User: A phenylalanine on a loop stands out in the site on this target, the SUKH-3 domain-containing protein from Coprococcus.

Target: MNANTKERLIDAGWSLERQIDVDEVIDTLNSRGFLLTDKNIFFLKQYGLLEFELENRNEIFKDIVHKNFNPLKAIGKNLYKESLEYLEDEYDIEGINTVIPIGENDNGNMLILCTGDNVFYGYTDGCLVKYGNTIEEMLDCVIGENIMPEYID

Starting minibinder: MSELQKILIELYREVMAAKSPSKGEMYLYKALKEHNETIGQELTEEEKEEIREELGISEEELERFLKGLKQFKEQFDEYMERKEEKEEEN

Structure prediction before any mutation:
Amino acid sequence: MNANTKERLIDAGWSLERQIDVDEVIDTLNSRGFLLTDKNIFFLKQYGLLEFELENRNEIFKDIVHKNFNPLKAIGKNLYKESLEYLEDEYDIEGINTVIPIGENDNGNMLILCTGDNVFYGYTDGCLVKYGNTIEEMLDCVIGENIMPEYID
Amino acid sequence: MSELQKILIELYREVMAAKSPSKGEMYLYKALKEHNETIGQELTEEEKEEIREELGISEEELERFLKGLKQFKEQFDEYMERKEEKEEEN
Repeated sequence: MNANTKERLIDAGWSLERQIDVDEVIDTLNSRGFLLTDKNIFFLKQYGLLEFELENRNEIFKDIVHKNFNPLKAIGKNLYKESLEYLEDEYDIEGINTVIPIGENDNGNMLILCTGDNVFYGYTDGCLVKYGNTIEEMLDCVIGENIMPEYID
Repeated sequence: MSELQKILIELYREVMAAKSPSKGEMYLYKALKEHNETIGQELTEEEKEEIREELGISEEELERFLKGLKQFKEQFDEYMERKEEKEEEN
């Protein structure tokens, strides 16, 4: 994990020993039809509920961008498991049917999703990107902006 | 107009109309996937002026766009190199 990624995490309240209570998050996600794996729960206990106000590195998009790992914000009032089932039809991706919403990117315009194995994606209206196959890759992509995401299309 | 000028004019319009940074980046990615070598070429000051007139934008606006496109191209080129290296290791 790159030094600037770690710096941004620490500034948001992260530590290697961070463990938050995720019972409410799990219960709410379950009530919306989402099933969490042990890997998903591990991520949420350490990184869940973190929020970030980050300046984008690229001059074209140089603005403060809000990002969060808050599943309750990601689901809002209307997001249920069935709301994401069409992704199976749209994309031939292993495990896409297991995705759960874990947060938001782009000031809430983009969902952050992960599969049961913690493969991370970003999704908004017709734009699917892959952030990483591991927590560290996703953090370096989304928070550190050190790795370009894979644009799926 | 040159091929490069036409590509940049269309790309500017798509990127600036995008609803979010991630969508804008998708357009940059697609343009580089199709036109990487052309986008790497230099523009003359006259060509830049023609682009500014066509888009109705300031010198500062165009230079910011060109700088950001160059930054993104560097990331894209590194990404493509890493992807090719991994495929060769299979």

How do they meet?

Expert: That residue, target F61, lies against binder V15, P21, E25 and L28. The binder's second helix also reaches target D106 and Y151, while its fourth spans target N58 to I60 and M148. All structures and binding outcomes here come from computation, not experiment.

User: What does E25D+F72G do to the binder?

Expert: E25 touches target F61 and hydrogen-bonds to Y151, and F72 rests on target M148. The pair is predicted to be deleterious. D25 keeps its partners, but G72 leaves M148 and binder L28 loses target I60 and F61. Removing the ring may loosen the surrounding packing.

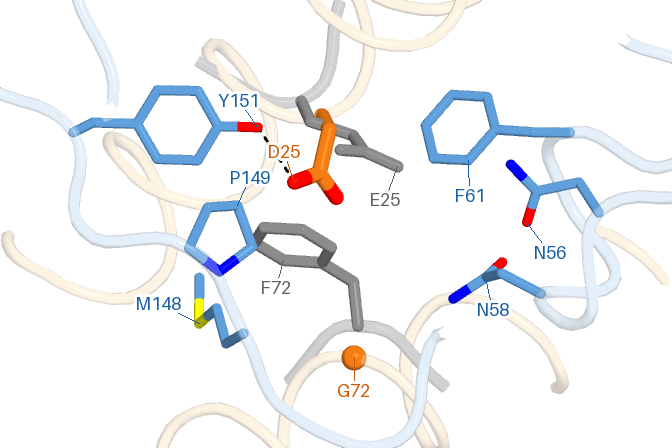
E25D+F72G near target F61, M148 and Y151, with old side chains gray, new ones orange and target residues blue. Each close-up shows one of several predicted models, with close polar atoms joined by dashes; some don't hold up in repeat predictions, and the text doesn't count them.

User: And L28W+Y29R+Q75S?

Expert: L28 covers target I60 and F61, Y29 meets M148 and Y151, and Q75 grazes M148. This mutant is expected to be a weaker binder. W28 trades target F61 for N58, and R29 keeps only Y151, suggesting poorer cover of the hydrophobic surface.

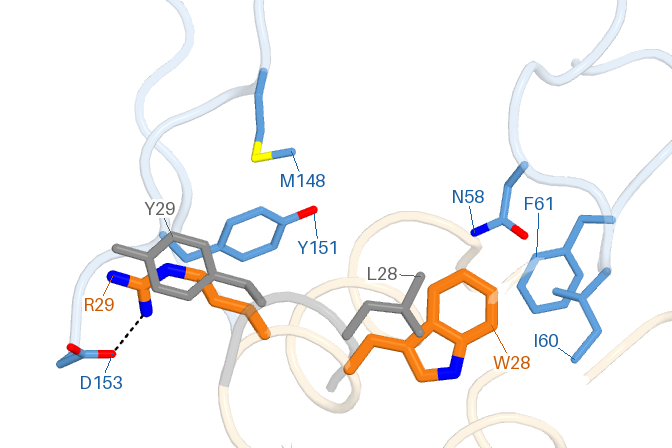
L28W+Y29R beside target I60, F61, M148 and Y151.

User: How about K23A+Q71F?

Expert: K23 touches target T124 and C127 and bonds to the D125 backbone; Q71 bonds to the target's E59 backbone. The change is predicted to be neutral, so the template stays. A23 has no stable partner, while F71 lies against target R57 and N58, perhaps offsetting the lost bonds.

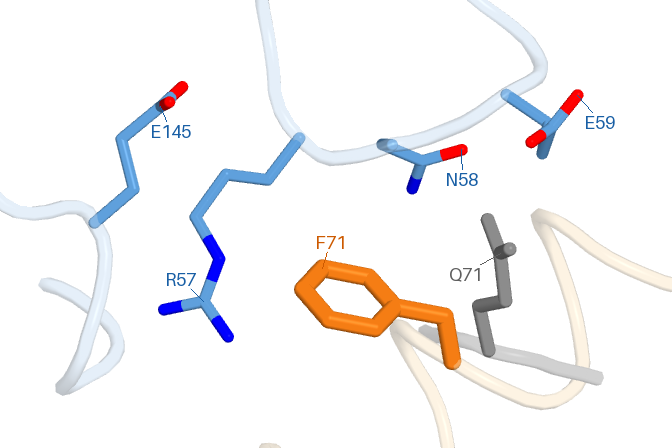
Q71F with target R57, N58 and E59.

User: What happens with G24D+Y79K?

Expert: G24 skims target F61, and Y79 leans on target M148. The result is a predicted loss. D24 presses against F61 and K79 bonds to the M148 backbone, but binder V15 leaves F61. A carboxylate may be unwelcome beside that nonpolar ring.

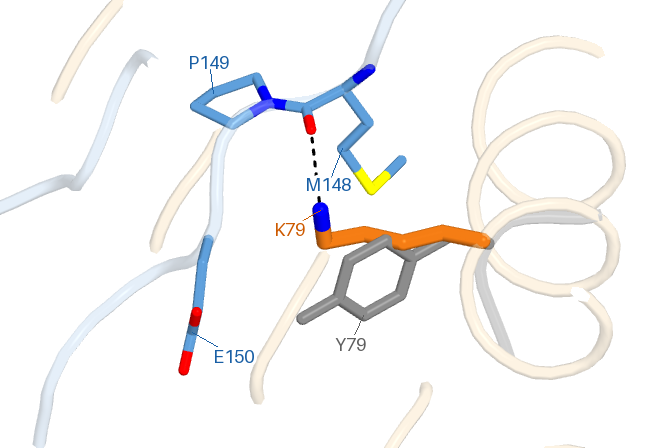
Y79K alongside target M148, P149 and E150.

User: And V15W+S22H+Q71H?

Expert: V15 contacts target F61, S22 bonds to D106 and touches M110, and Q71 bonds to the E59 backbone. Together these are predicted to weaken binding. W15 and H22 reach more target residues, yet H71 disengages and binder L28 loses target I60 and F61. The added bulk may displace existing packing.

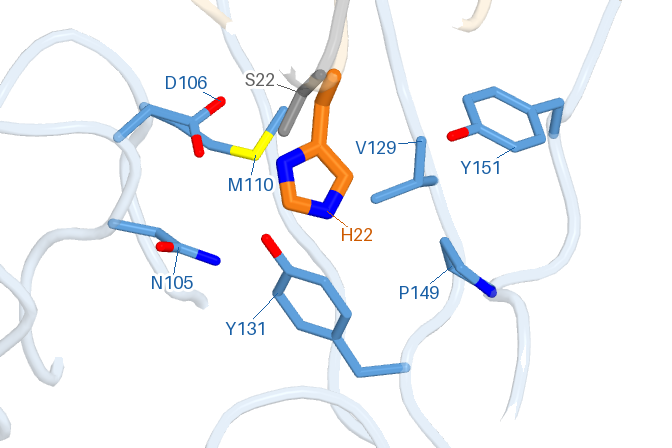
S22H among target D106, M110, V129 and Y131.

User: What about M16I+E25V?

Expert: M16, in the first helix, only brushes target I60, whereas E25 spans target F61 and Y151. The pair is predicted to be harmful. The mutant cannot be placed reliably on the target, so contacts offer no explanation.

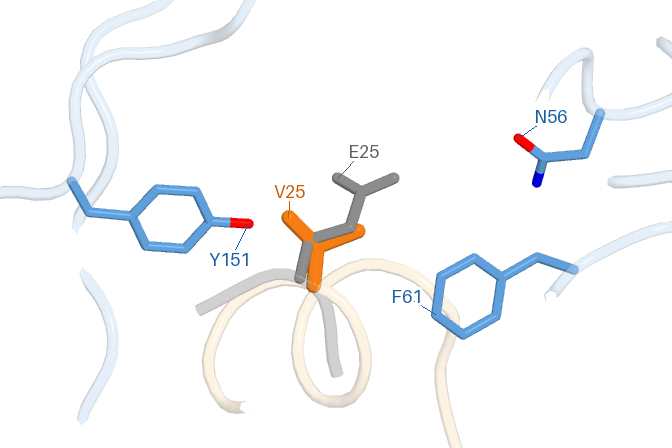
E25V near target N56, F61 and Y151.

User: How does Y29L+Y79H fare?

Expert: Both tyrosines touch target M148, and Y29 also meets Y151. Weaker binding is predicted. The replacements keep those partners, but binder E25 loses its hold on target Y151. Smaller side chains may support this patch less well.

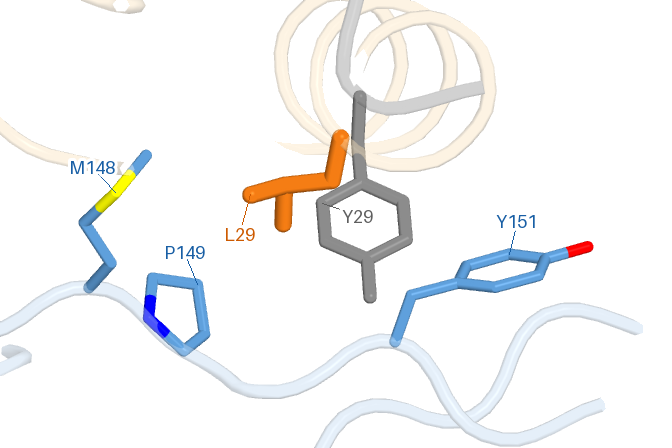
Y29L beside target M148, P149 and Y151.

User: And E25Q+E37P+T38I?

Expert: E25 sits against target F61 and Y151, while E37 and T38, later in the second helix, have no lasting target contact. This is a predicted gain and becomes the template. Q25 keeps the F61 contact and the Y151 hydrogen bond, and binder S20 trades its bond to target D106 for contact with N109. An amide may suit the aromatic surroundings better than an acid, though no mutation is isolated.

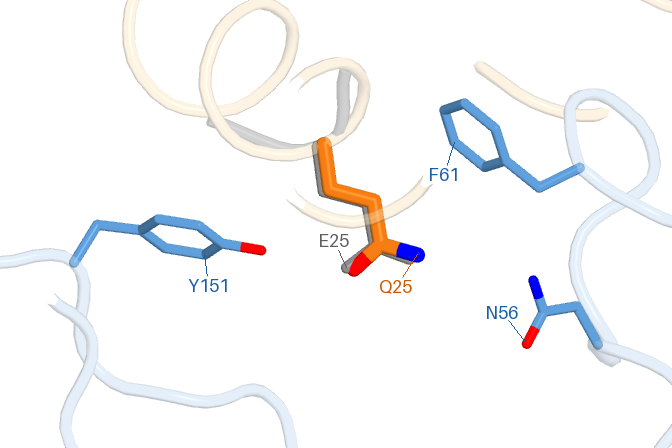
E25Q with target N56, F61 and Y151.

User: What does P21D+K67E+F72Y do?

Expert: P21 touches target F61 and D106, K67 forms a salt bridge with target E59, and F72 meets M148. The trio is predicted to be deleterious. Y72 retains its contact, but D21 brings negative charge close to D106 and E67 loses the bridge. Repulsion from the target's acids is a plausible cause.

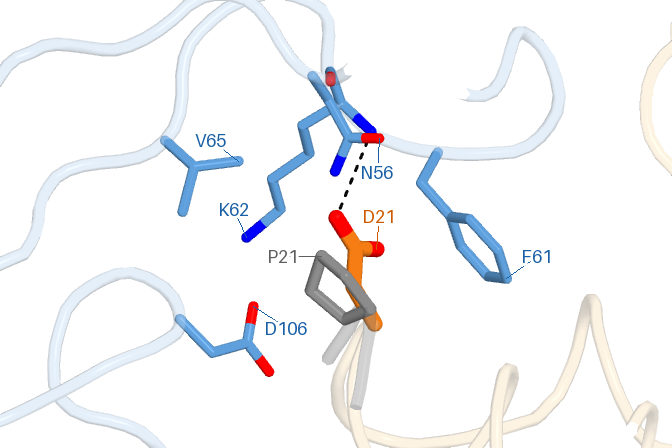
P21D near target F61, V65 and D106.

User: How about K67I+Q75W+F76Y?

Expert: In the template's fourth helix, K67 pairs with target E59, and Q75 and F76 rest on target M148. These mutations are predicted to strengthen binding and are carried forward. I67 still touches E59, W75 covers target I147 and M148, and Y76 only grazes M148. Broader nonpolar contact may help, and the salt bridge appears dispensable.

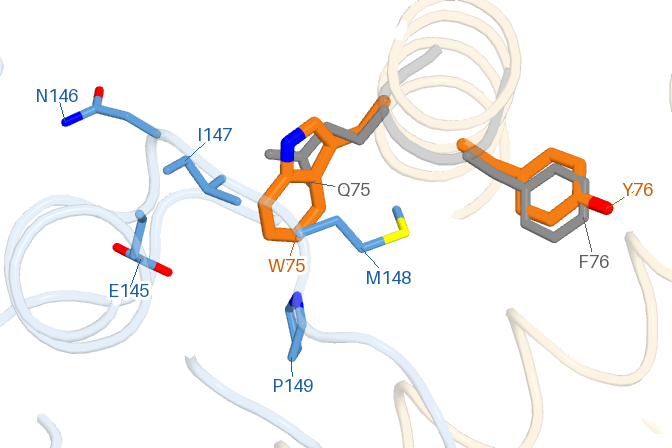
Q75W+F76Y beside target E145, I147 and M148.

User: And P21I+W75Q?

Expert: P21 lies against target F61 and D106, and W75 against I147 and M148. The pair is predicted to be beneficial, making it the new template. I21 keeps F61 and adds a backbone hydrogen bond to D106, plausibly through the amide hydrogen that proline lacks. Q75 bonds to the target's E145 backbone, and binder Y76 settles on M148. Either mutation could contribute.

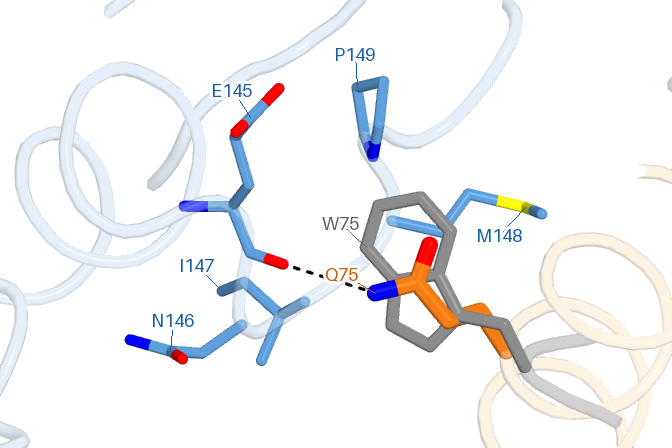
W75Q with target E145, I147 and M148.

User: What happens with Q25I+Y29F+F65Y?

Expert: Q25, Y29 and F65 touch target F61, Y151 and I60, respectively. A large loss is predicted. Those contacts all survive, with I25 adding target Y151 and F29 adding M148, although binder Q75 slips off M148. The contacts do not readily explain so steep a drop.

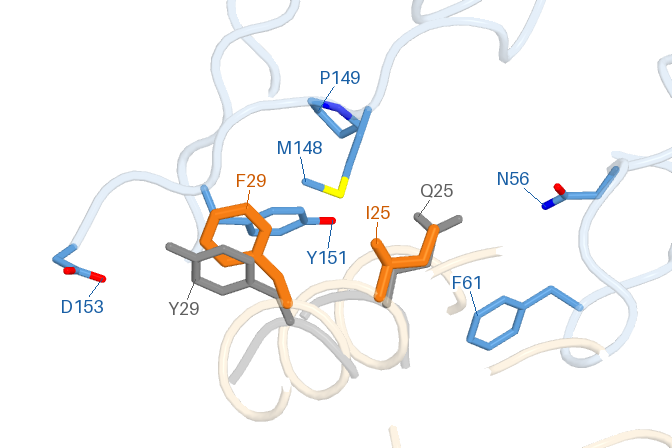
Q25I+Y29F near target F61, M148 and Y151.

User: What about I21M+Y29L+F65Y?

Expert: I21 engages target F61 and D106, Y29 meets Y151, and F65 meets I60. This mutant is expected to be a much weaker binder. M21 additionally reaches target N56 and V65, L29 shifts from Y151 to M148, and Y65 stays on I60. Sharing F65Y with the previous mutant makes its hydroxyl a suspect, but both also replace Y29.

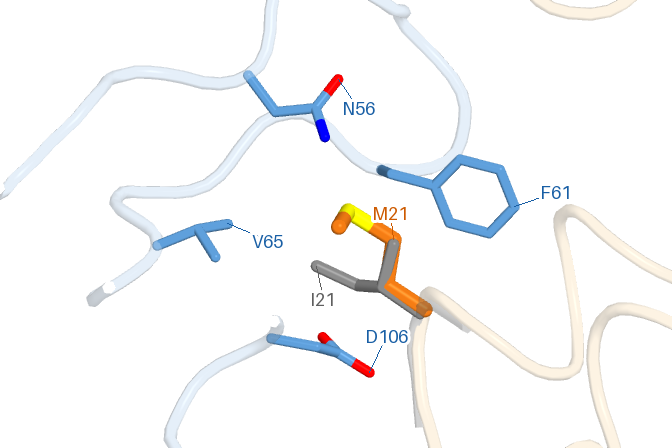
I21M among target N56, F61, V65 and D106.

User: And Q25K+E59K+Q75E?

Expert: Q25 touches target F61, the binder's own E59 has no steady partner across the interface, and Q75 engages target E145 and M148. The combination is predicted to be harmless, and the template stands. K25 lies along target F61 and Y151, K59 remains unengaged, and E75 just skims M148. Lysine's long stem and polar tip may substitute for glutamine.

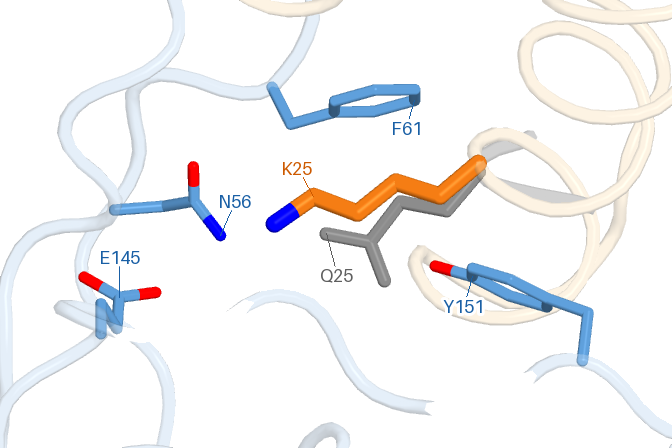
Q25K beside target N56, F61 and Y151.

User: How does F65Q+F72I+Y79R fare?

Expert: These fourth-helix rings contact target I60, M148 and E150, respectively. Replacing them is predicted to be very harmful. Q65 stays on I60 and R79 forms a salt bridge with E150, but I72 moves to target N58 and binder Q75 also leaves M148. New polar bonds seemingly cannot repay the lost aromatic packing.

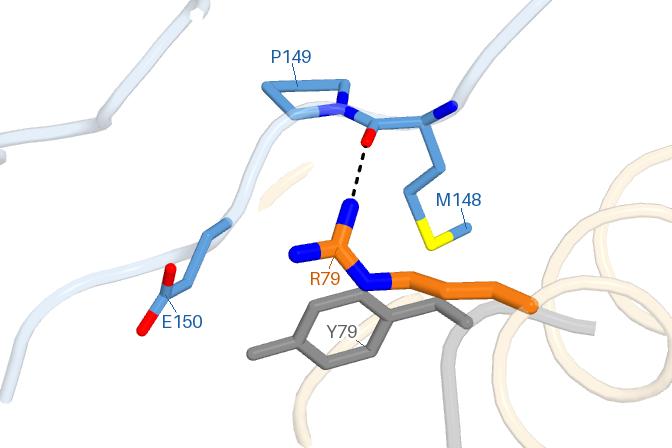
Y79R with target M148, P149 and E150.

User: What does L28Q+L69F+F72M do?

Expert: L28 covers target I60 and F61, L69 lightly brushes I60, and F72 rests on M148. This set is predicted to weaken binding greatly. No trustworthy arrangement of the complex emerges, so new contacts are unknown. A polar residue facing I60 and F61 is one possible cause.

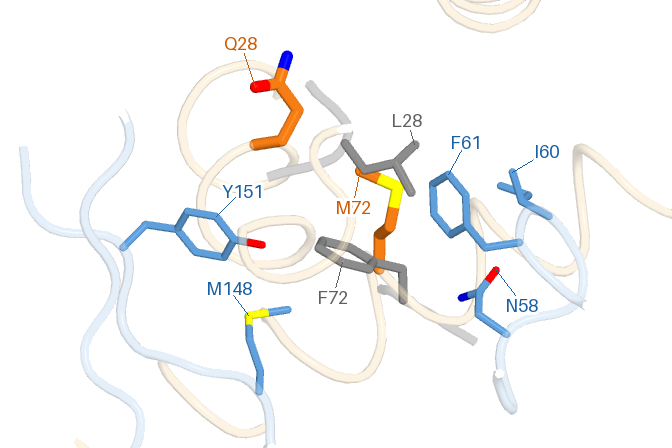
L28Q+F72M, overlaid on the template's pose, near target I60, F61 and M148.

User: And S22D+Q25I?

Expert: S22 bonds to target D106 through backbone and side chain and touches M110; Q25 touches F61. The outcome is a large predicted loss. D22 keeps M110 and bonds to target Y131 but abandons D106, plausibly through charge repulsion. I25 contacts target F61 and P149 and may share the blame, as both mutants carrying it fare badly.

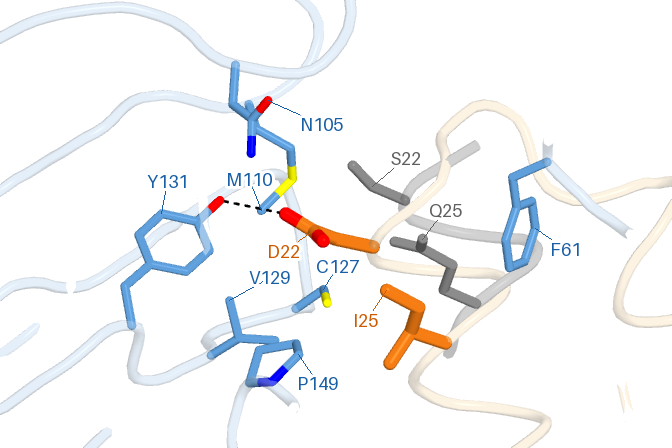
S22D+Q25I among target F61, M110, Y131 and P149.

User: Which design comes out best overall?

Expert: The template carrying P21I+E25Q+E37P+T38I+K67I+F76Y, with position 75 back at glutamine, is expected to be a much stronger binder than the start, and its interface is modelled with confidence.

Its sequence: MSELQKILIELYREVMAAKSISKGQMYLYKALKEHNPIIGQELTEEEKEEIREELGISEEELERFLIGLKQFKEQYDEYMERKEEKEEEN

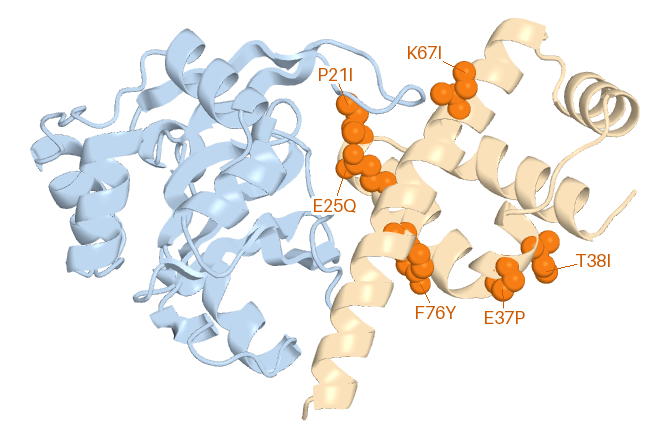
The final complex, with the target pale blue, the binder pale orange and side chains that differ from the start as orange spheres.

User: What does this target want from a binder?

Expert: Mutations come in groups here, so preferences at single positions are inferences. The predictions favor nonpolar cover for target I60 and F61, supplied by binder V15, I21, L28 and F65. Beside F61, binder position 25 seems to prefer a long side chain with a polar tip, glutamine or lysine, over aspartate, valine or isoleucine.

At target D106, they favor a small hydrogen-bonding serine at binder position 22, with backbone bonds from 21 and 22. Along target M148 to Y151, they favor the binder's aromatic Y29, F72 and Y79, with Q75 reaching the target's E145 backbone. Binder positions 23 and 71 look more tolerant, and 67 needs no positive charge.

The predictions disfavor acids facing target D106 or E59, added polarity at binder 28 or 65, and replacing the rings at 29, 72 or 79, even when the mutant gains contacts elsewhere.